Side-chain substitutions in a nanobody directed at RraB

The starting design was a nanobody (VHH) of 124 residues, modelled against the ribonuclease E inhibitor RraB. It sat with its CDR3 loop along the target's β-sheet and the adjoining helix, while CDR2 covered the end of that helix and the loop after it. All structures were computed, and every effect on binding was a judgement drawn from a structure prediction model's assessment of the interface, not a measurement.

Target sequence: MIELSQLEEMFESIRAAGRWNMTEPMLWGYFFTDPSAEKLRAIVSPLEQAGYRFVDLFEADSDDDSDPYFFLHVEREEVHSVQSLHDRNVQLEAFADQNDIATYDGMDVGPVLGRQ

Starting nanobody sequence: EVQLLESGGGEVQPGGSLRLSCAASGFTLSKYSMSWYRQAPGKQREWVSTILSDGDTFYAESVKGRFTISRDNAKNTLYLQMSSLRAEDTAVYYCATRLSSGPRFSLGKIPLYWGQGTLVTVKP

This is the structural model for those sequences.
Amino acid sequence: MIELSQLEEMFESIRAAGRWNMTEPMLWGYFFTDPSAEKLRAIVSPLEQAGYRFVDLFEADSDDDSDPYFFLHVEREEVHSVQSLHDRNVQLEAFADQNDIATYDGMDVGPVLGRQ
Amino acid sequence: EVQLLESGGGEVQPGGSLRLSCAASGFTLSKYSMSWYRQAPGKQREWVSTILSDGDTFYAESVKGRFTISRDNAKNTLYLQMSSLRAEDTAVYYCATRLSSGPRFSLGKIPLYWGQGTLVTVKP
């Protein structure tokens, strides 16, 4: 659960660095985790239908003898404000719950690559 | 095999300084965004600072101006220089990464790879 205040801090840090213009589309990544790669694979098509692009499904590297778990990485080129990102996180947490996915883990952001 | 090993923690007086190190093996540290997190007793783990693959740095408001994240690419080592330490900085400090390529700022609950942590205690 990422709090609204954490998002506010994130956006202010990005603004203060001055390298990215958050009012333009950025490449946003979204991550889900589950012990079952098959459950993660099953939500790829619904996510693609909702406008996300599949990037990768990969096993987490574990330092101990715990059971393996997997990450699903999807992405979308879009503009977010603090509030719209918060609303998206709430929606994706609910989506994970509805599909019996263990965790909606969070997101990342960076420049849109290949944009000219 | 990806490994992260923190060191440099210890006991320090208020206003003091420490430098934490995180030795990375199994990957080239400078190709990925790297972060420091901390966890105080009885609290959830919180983000402290991130350095992106392109060298840009970001800081939590609570540490801005007091902490500096950096790296030494030849040694494949991440650093956190802490100064003006306060009692509320007492925590176990972890380096972490998602191995996200490109200059990506991440805000997630569970990075993929963590170190074992190093304890920083600021005396009352």

Residues were numbered sequentially along each chain, not by an antibody scheme. In CDR3, binder Arg104 formed a salt bridge with target Asp108, while binder Phe105 and Leu107 made backbone hydrogen bonds to a target strand and rested their side chains on the helix. Each design below was made from, and compared with, the best sequence up to that point, termed the parent sequence.

The first design changed binder Phe58 to Met in CDR2, where the ring had lain against Ser13, Ile14 and Ala17 of the target helix. Predicted affinity was essentially unchanged, and the substitution was not kept. Methionine retained the contact with target Ile14 and reached Trp20, suggesting that a flexible nonpolar chain could stand in for the ring.

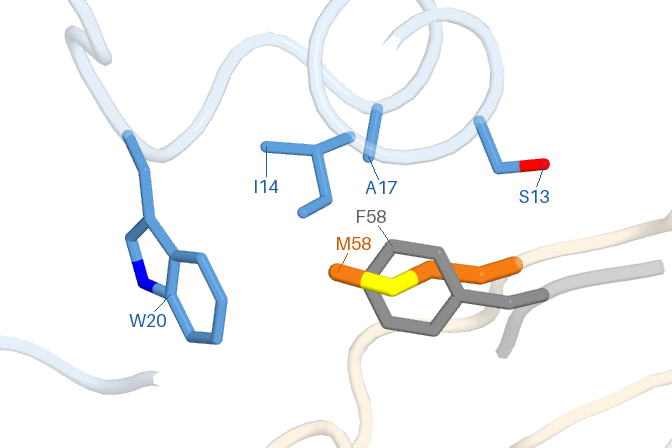
Binder Phe58 to Met beside target Ser13, Ile14, Ala17 and Trp20, with the old side chain in gray, the new one in orange and target residues in blue. Dashes in these pictures mark polar contacts in a single prediction; some don't hold up in repeat predictions, and the text doesn't count them.

In CDR3, binder Phe105 was changed to Trp. The phenylalanine had nestled among target Met10, Ile14 and Trp20, its backbone hydrogen-bonded to that of target Val109. This substitution was expected to reduce affinity. The complex could not be modelled reliably, but the larger indole may have fitted that hydrophobic site poorly.

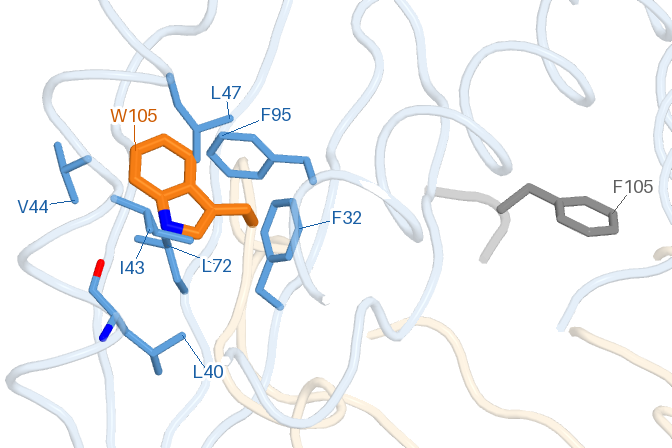
Binder Phe105 to Trp, superimposed on the parent pose, with target residues including Phe32, Leu40, Leu72 and Phe95.

Another design took binder Phe105 to Pro, altering both the side chain that met target Met10, Ile14 and Trp20 and the backbone that paired with Val109. Predicted affinity fell, and no dependable binding geometry emerged. Proline lacks both an aromatic ring and an amide hydrogen, so packing and strand pairing could each have suffered.

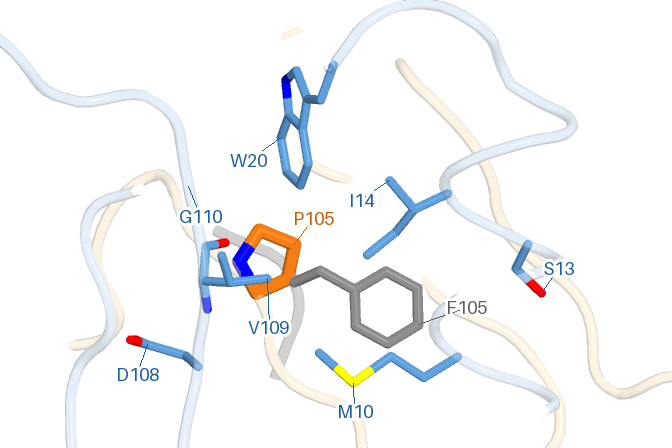
Binder Phe105 to Pro, overlaid on the parent pose, with target Met10, Ile14, Trp20 and Val109.

The neighbouring binder residue, Arg104, was changed to Ser. Besides its salt bridge to target Asp108, the arginine had hydrogen-bonded to the backbone of target Leu27 and lain across Leu27, Val109 and Gly110. The design was expected to bind more weakly. Its placement was uncertain, but a short, neutral serine probably could supply neither the charge pairing nor the reach across the sheet.

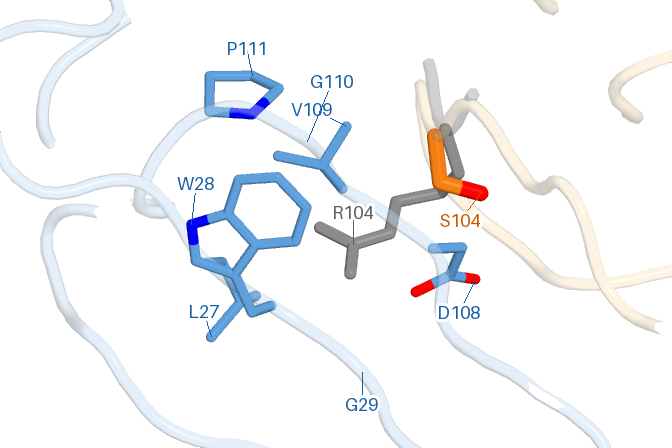
Binder Arg104 to Ser, with target Leu27, Asp108, Val109 and Gly110.

Changing binder Phe105 to Ile put a branched aliphatic group in place of the ring that contacted target Met10, Ile14 and Trp20. A reduction in affinity was predicted. No trustworthy contacts could be assigned, although the result implied that hydrophobicity alone was insufficient here and that shape also mattered.

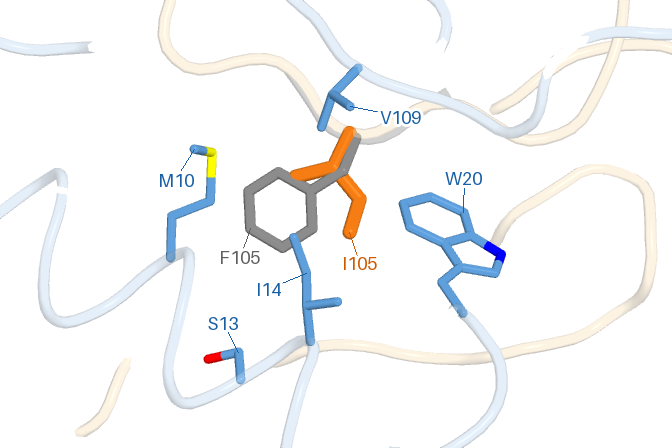
Binder Phe105 to Ile, with target Met10, Ser13, Ile14, Trp20 and Val109.

Binder Phe58, which covered target Ser13, Ile14 and Ala17, was next changed to Gln. This was expected to reduce affinity, and the nanobody could not be positioned with confidence. Because the similarly sized methionine had been tolerated, the likely difficulty was placing a polar amide on a largely nonpolar patch of helix.

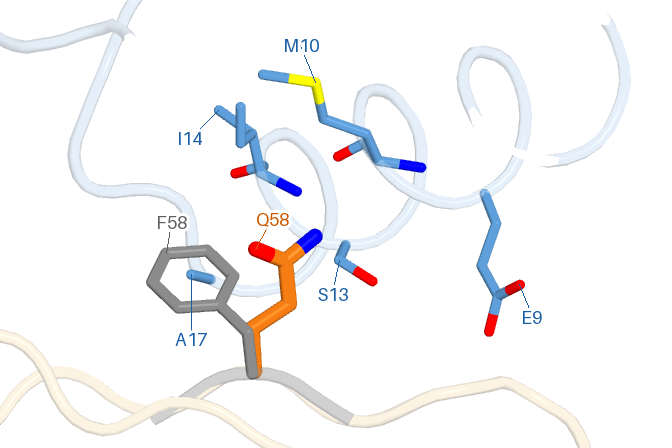
Binder Phe58 to Gln, superimposed on the parent pose, with target Ser13, Ile14 and Ala17.

The substitution of binder Ile110 to Gly removed the side chain from a CDR3 residue whose backbone hydrogen-bonded to target Asp105. Expected affinity stayed about level, and the parent sequence was retained. Glycine only grazed Asp105, binder Glu61 lost its backbone hydrogen bond to target Glu9, and binder Leu107 lost contact with target Ile2. These interactions therefore appeared dispensable.

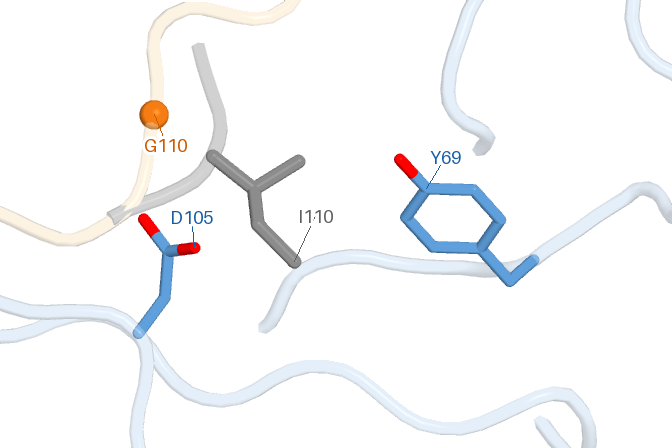
Binder Ile110 to Gly, with target Tyr69 and Asp105.

Binder Ser106, a CDR3 residue in only marginal contact with target Met107 and Asp108, was changed to Thr. The prediction showed no appreciable change in affinity, and serine stayed. The modelled arrangement was unreliable, however, so it remained unclear how the extra methyl group was accommodated.

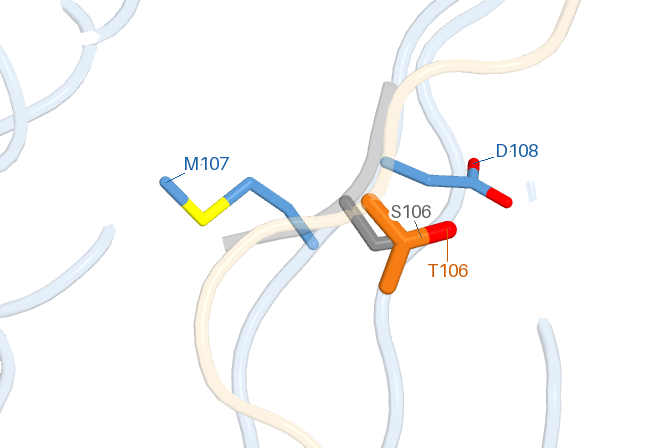
Binder Ser106 to Thr, with target Met107 and Asp108.

The change of binder Phe105 to Tyr added a hydroxyl to the ring lying among target Met10, Ile14 and Trp20. It was expected to reduce affinity, and it gave no well-defined complex. Burying a hydroxyl without a partner may have been costly. Together with the tryptophan, proline and isoleucine designs, this pointed to a site closely matched to phenylalanine.

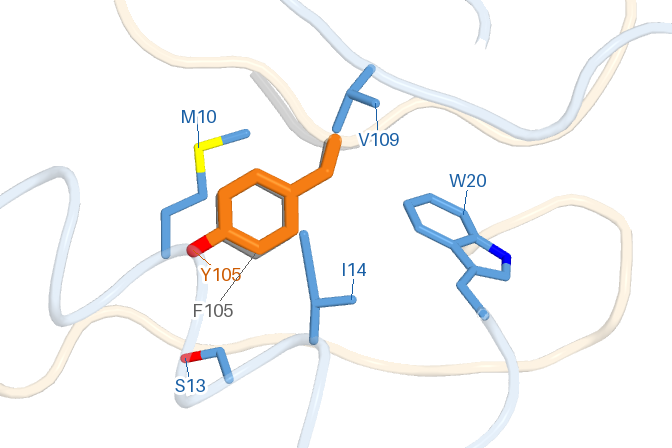
Binder Phe105 to Tyr, with target Met10, Ser13, Ile14, Trp20 and Val109.

Near the end of CDR3, binder Leu112 was changed to Lys. The leucine had rested on the target's own Phe58. This substitution was expected to enhance affinity, and the design became the parent sequence. Lysine lay against the same ring, so the contacts did not explain the gain. Possibly its methylene chain preserved the packing while its positive charge suited this acidic target.

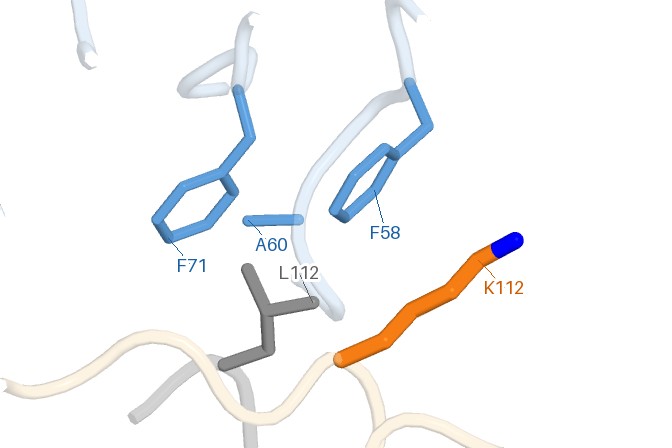
Binder Leu112 to Lys, with target Phe58, Ala60 and Phe71.

With Lys112 in place, binder Ser106, which now leaned on target Asp108, was changed to His. Affinity was predicted to be much the same, and the substitution was not adopted. Histidine touched target Phe31 as well as Asp108, and target Asp105 gained a salt bridge from binder Arg98, along with packing and a backbone hydrogen bond from binder Lys109. Losses may have offset these gains: binder Asp54 gave up the salt bridge it made to target Arg19 in the parent, and binder Pro103 and Ile110 parted from target Pro111 and Phe31, respectively.

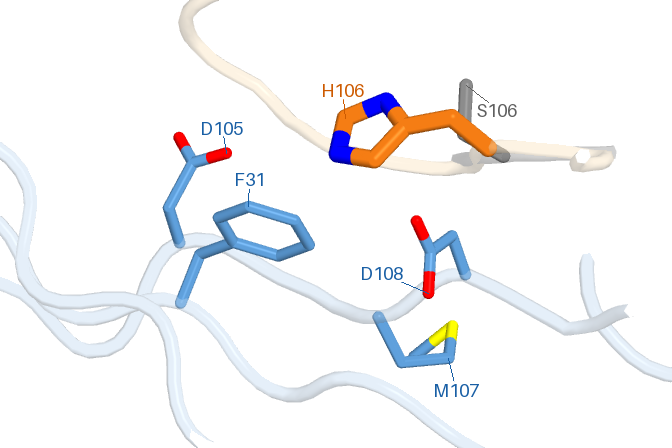
Binder Ser106 to His, with target Phe31, Asp105, Met107 and Asp108.

The next design changed binder Pro103 to Trp, at a CDR3 position that contacted target Trp20 and Pro111 in the parent sequence. Weaker binding was predicted, with no reliable placement of the nanobody. The indole may have been too bulky, or proline may have helped hold the loop in the shape that presented binder Arg104 and Phe105.

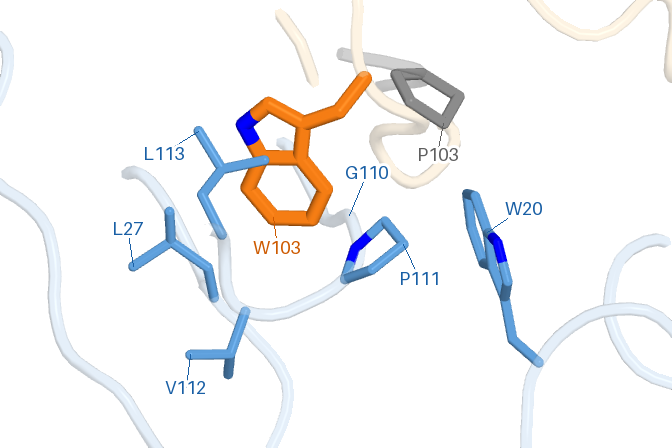
Binder Pro103 to Trp, overlaid on the parent pose, with target Trp20, Leu27, Gly110 and Pro111.

In CDR2, binder Leu52, which sat against target Trp20, was changed to Pro. The substitution was expected to leave affinity about where it was, and it was not carried forward. Proline made no consistent contact with the target, and the salt bridge between binder Asp54 and target Arg19 disappeared, suggesting that neither interaction contributed much.

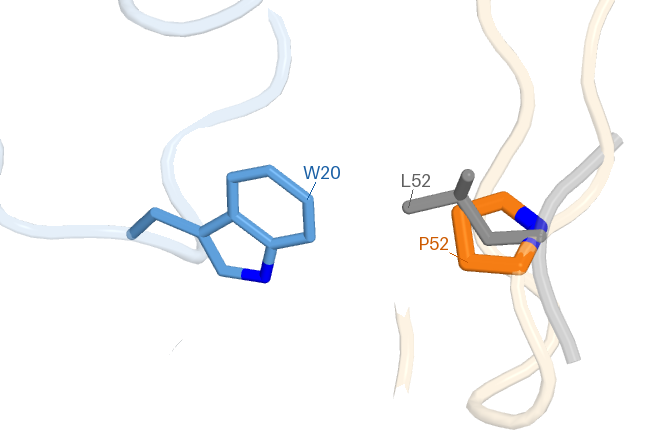
Binder Leu52 to Pro, with target Trp20.

Binder Leu107 was then changed to Ile. The leucine had contacted target Ile2, Gln6, Met10 and Met107, and had formed a backbone hydrogen bond with that last residue. Predicted affinity rose, and Ile107 joined Lys112 in the parent sequence. Isoleucine kept only the contacts with target Ile2 and Gln6, while binder Ser106 now hydrogen-bonded to the backbone of target Met107. Binder Asp54 lost its salt bridge to target Arg19, and binder Ile110 its backbone hydrogen bond to target Asp105. These changes did not readily account for the improvement, although a β-branched residue may have favored an extended backbone beside the target strand.

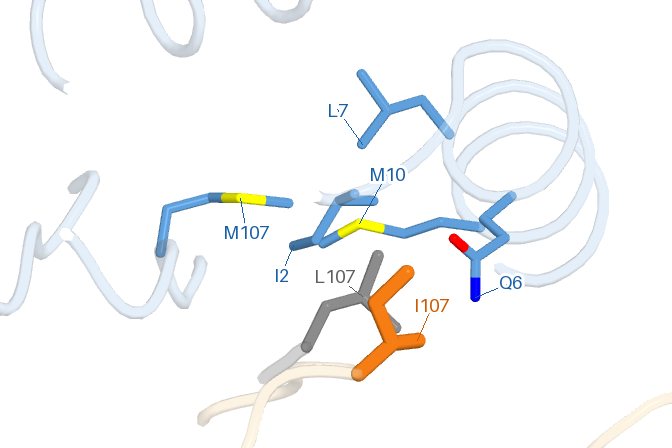
Binder Leu107 to Ile, with target Ile2, Gln6, Leu7, Met10 and Met107.

At the same position, binder Ile107 to Glu replaced the side chain lying against target Ile2 and Gln6. This design was expected to reduce affinity sharply, and no credible complex was obtained. A carboxylate would probably be poorly solvated in these mostly nonpolar surroundings, and it may also have been repelled by the acidic target.

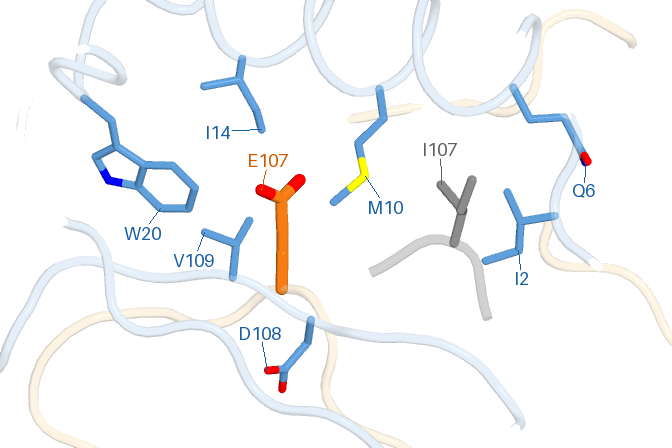
Binder Ile107 to Glu, superimposed on the parent pose, with target residues including Ile2, Gln6, Met10 and Asp108.

Binder Lys109, a CDR3 residue that only brushed target Phe71 and Asp105, was changed to Arg. The substitution was expected to enhance affinity greatly, and it was kept. Arginine formed a salt bridge with target Asp105 and lay against Phe31, Gly106 and Met107, plausibly because its flat guanidinium group could pair with a carboxylate while packing on the sheet. The nanobody also shifted. Its framework residue Trp47 met target Glu9 and Ser13, the backbone of binder Thr57 hydrogen-bonded to target Arg19, and binder Glu61 moved away from the like charge of target Glu9. Binder Arg45 lost a salt bridge to target Asp63, and binder Arg98 lost contact with target Phe31. The benefit may thus have come partly from the new orientation.

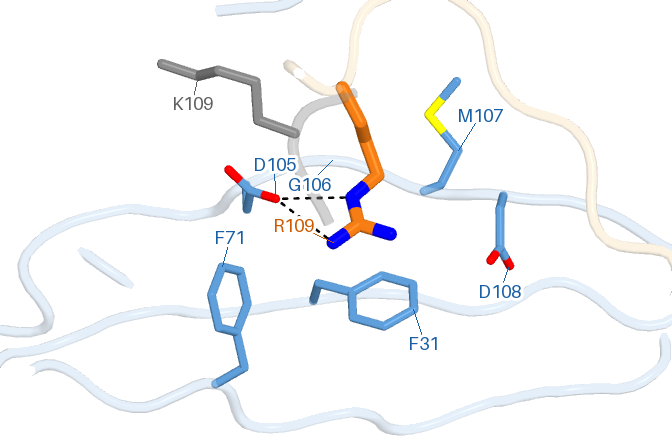
Binder Lys109 to Arg, with target Phe31, Phe71, Asp105, Gly106 and Met107.

The best design overall combined Leu107 to Ile, Lys109 to Arg and Leu112 to Lys, all in CDR3. Its interface was modelled with confidence, and it was expected to bind far more strongly than the starting design.

Final nanobody sequence: EVQLLESGGGEVQPGGSLRLSCAASGFTLSKYSMSWYRQAPGKQREWVSTILSDGDTFYAESVKGRFTISRDNAKNTLYLQMSSLRAEDTAVYYCATRLSSGPRFSIGRIPKYWGQGTLVTVKP

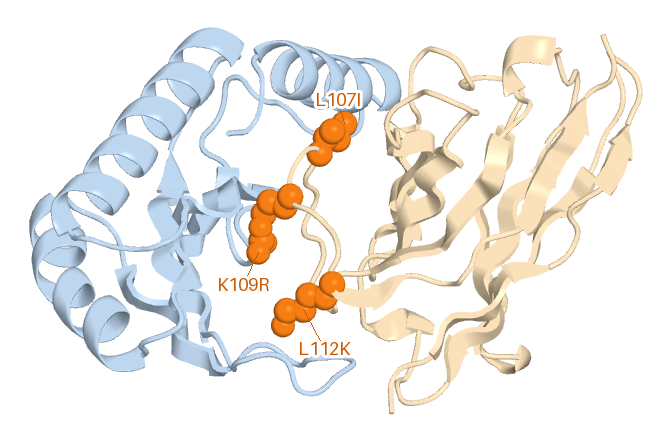
The whole final complex, with the target in pale blue, the binder in pale orange and the substituted side chains Ile107, Arg109 and Lys112 as orange spheres.

Taken together, the predictions favored a binder that offered nonpolar side chains to the RraB helix and positive charges to the aspartates of its sheet. On the helix side, they favored phenylalanine at binder position 105, against target Met10, Ile14 and Trp20, and a nonpolar residue such as phenylalanine or methionine at binder position 58. Isoleucine was preferred at binder position 107, where it finally lay against target Glu9 and Met10. On the sheet side, they favored arginines at binder positions 104 and 109, paired with target Asp108 and Asp105, with lysine at binder position 112 beside target Phe58. Binder positions 52, 106 and 110 tolerated the substitutions tried, without predicted benefit. The changes to avoid in the binder, on this computed evidence, were replacing Phe105 even with another aromatic residue, trading Arg104 for a small neutral one, putting a bulky ring in place of Pro103, introducing a polar amide at position 58 and, above all, placing a negative charge at position 107.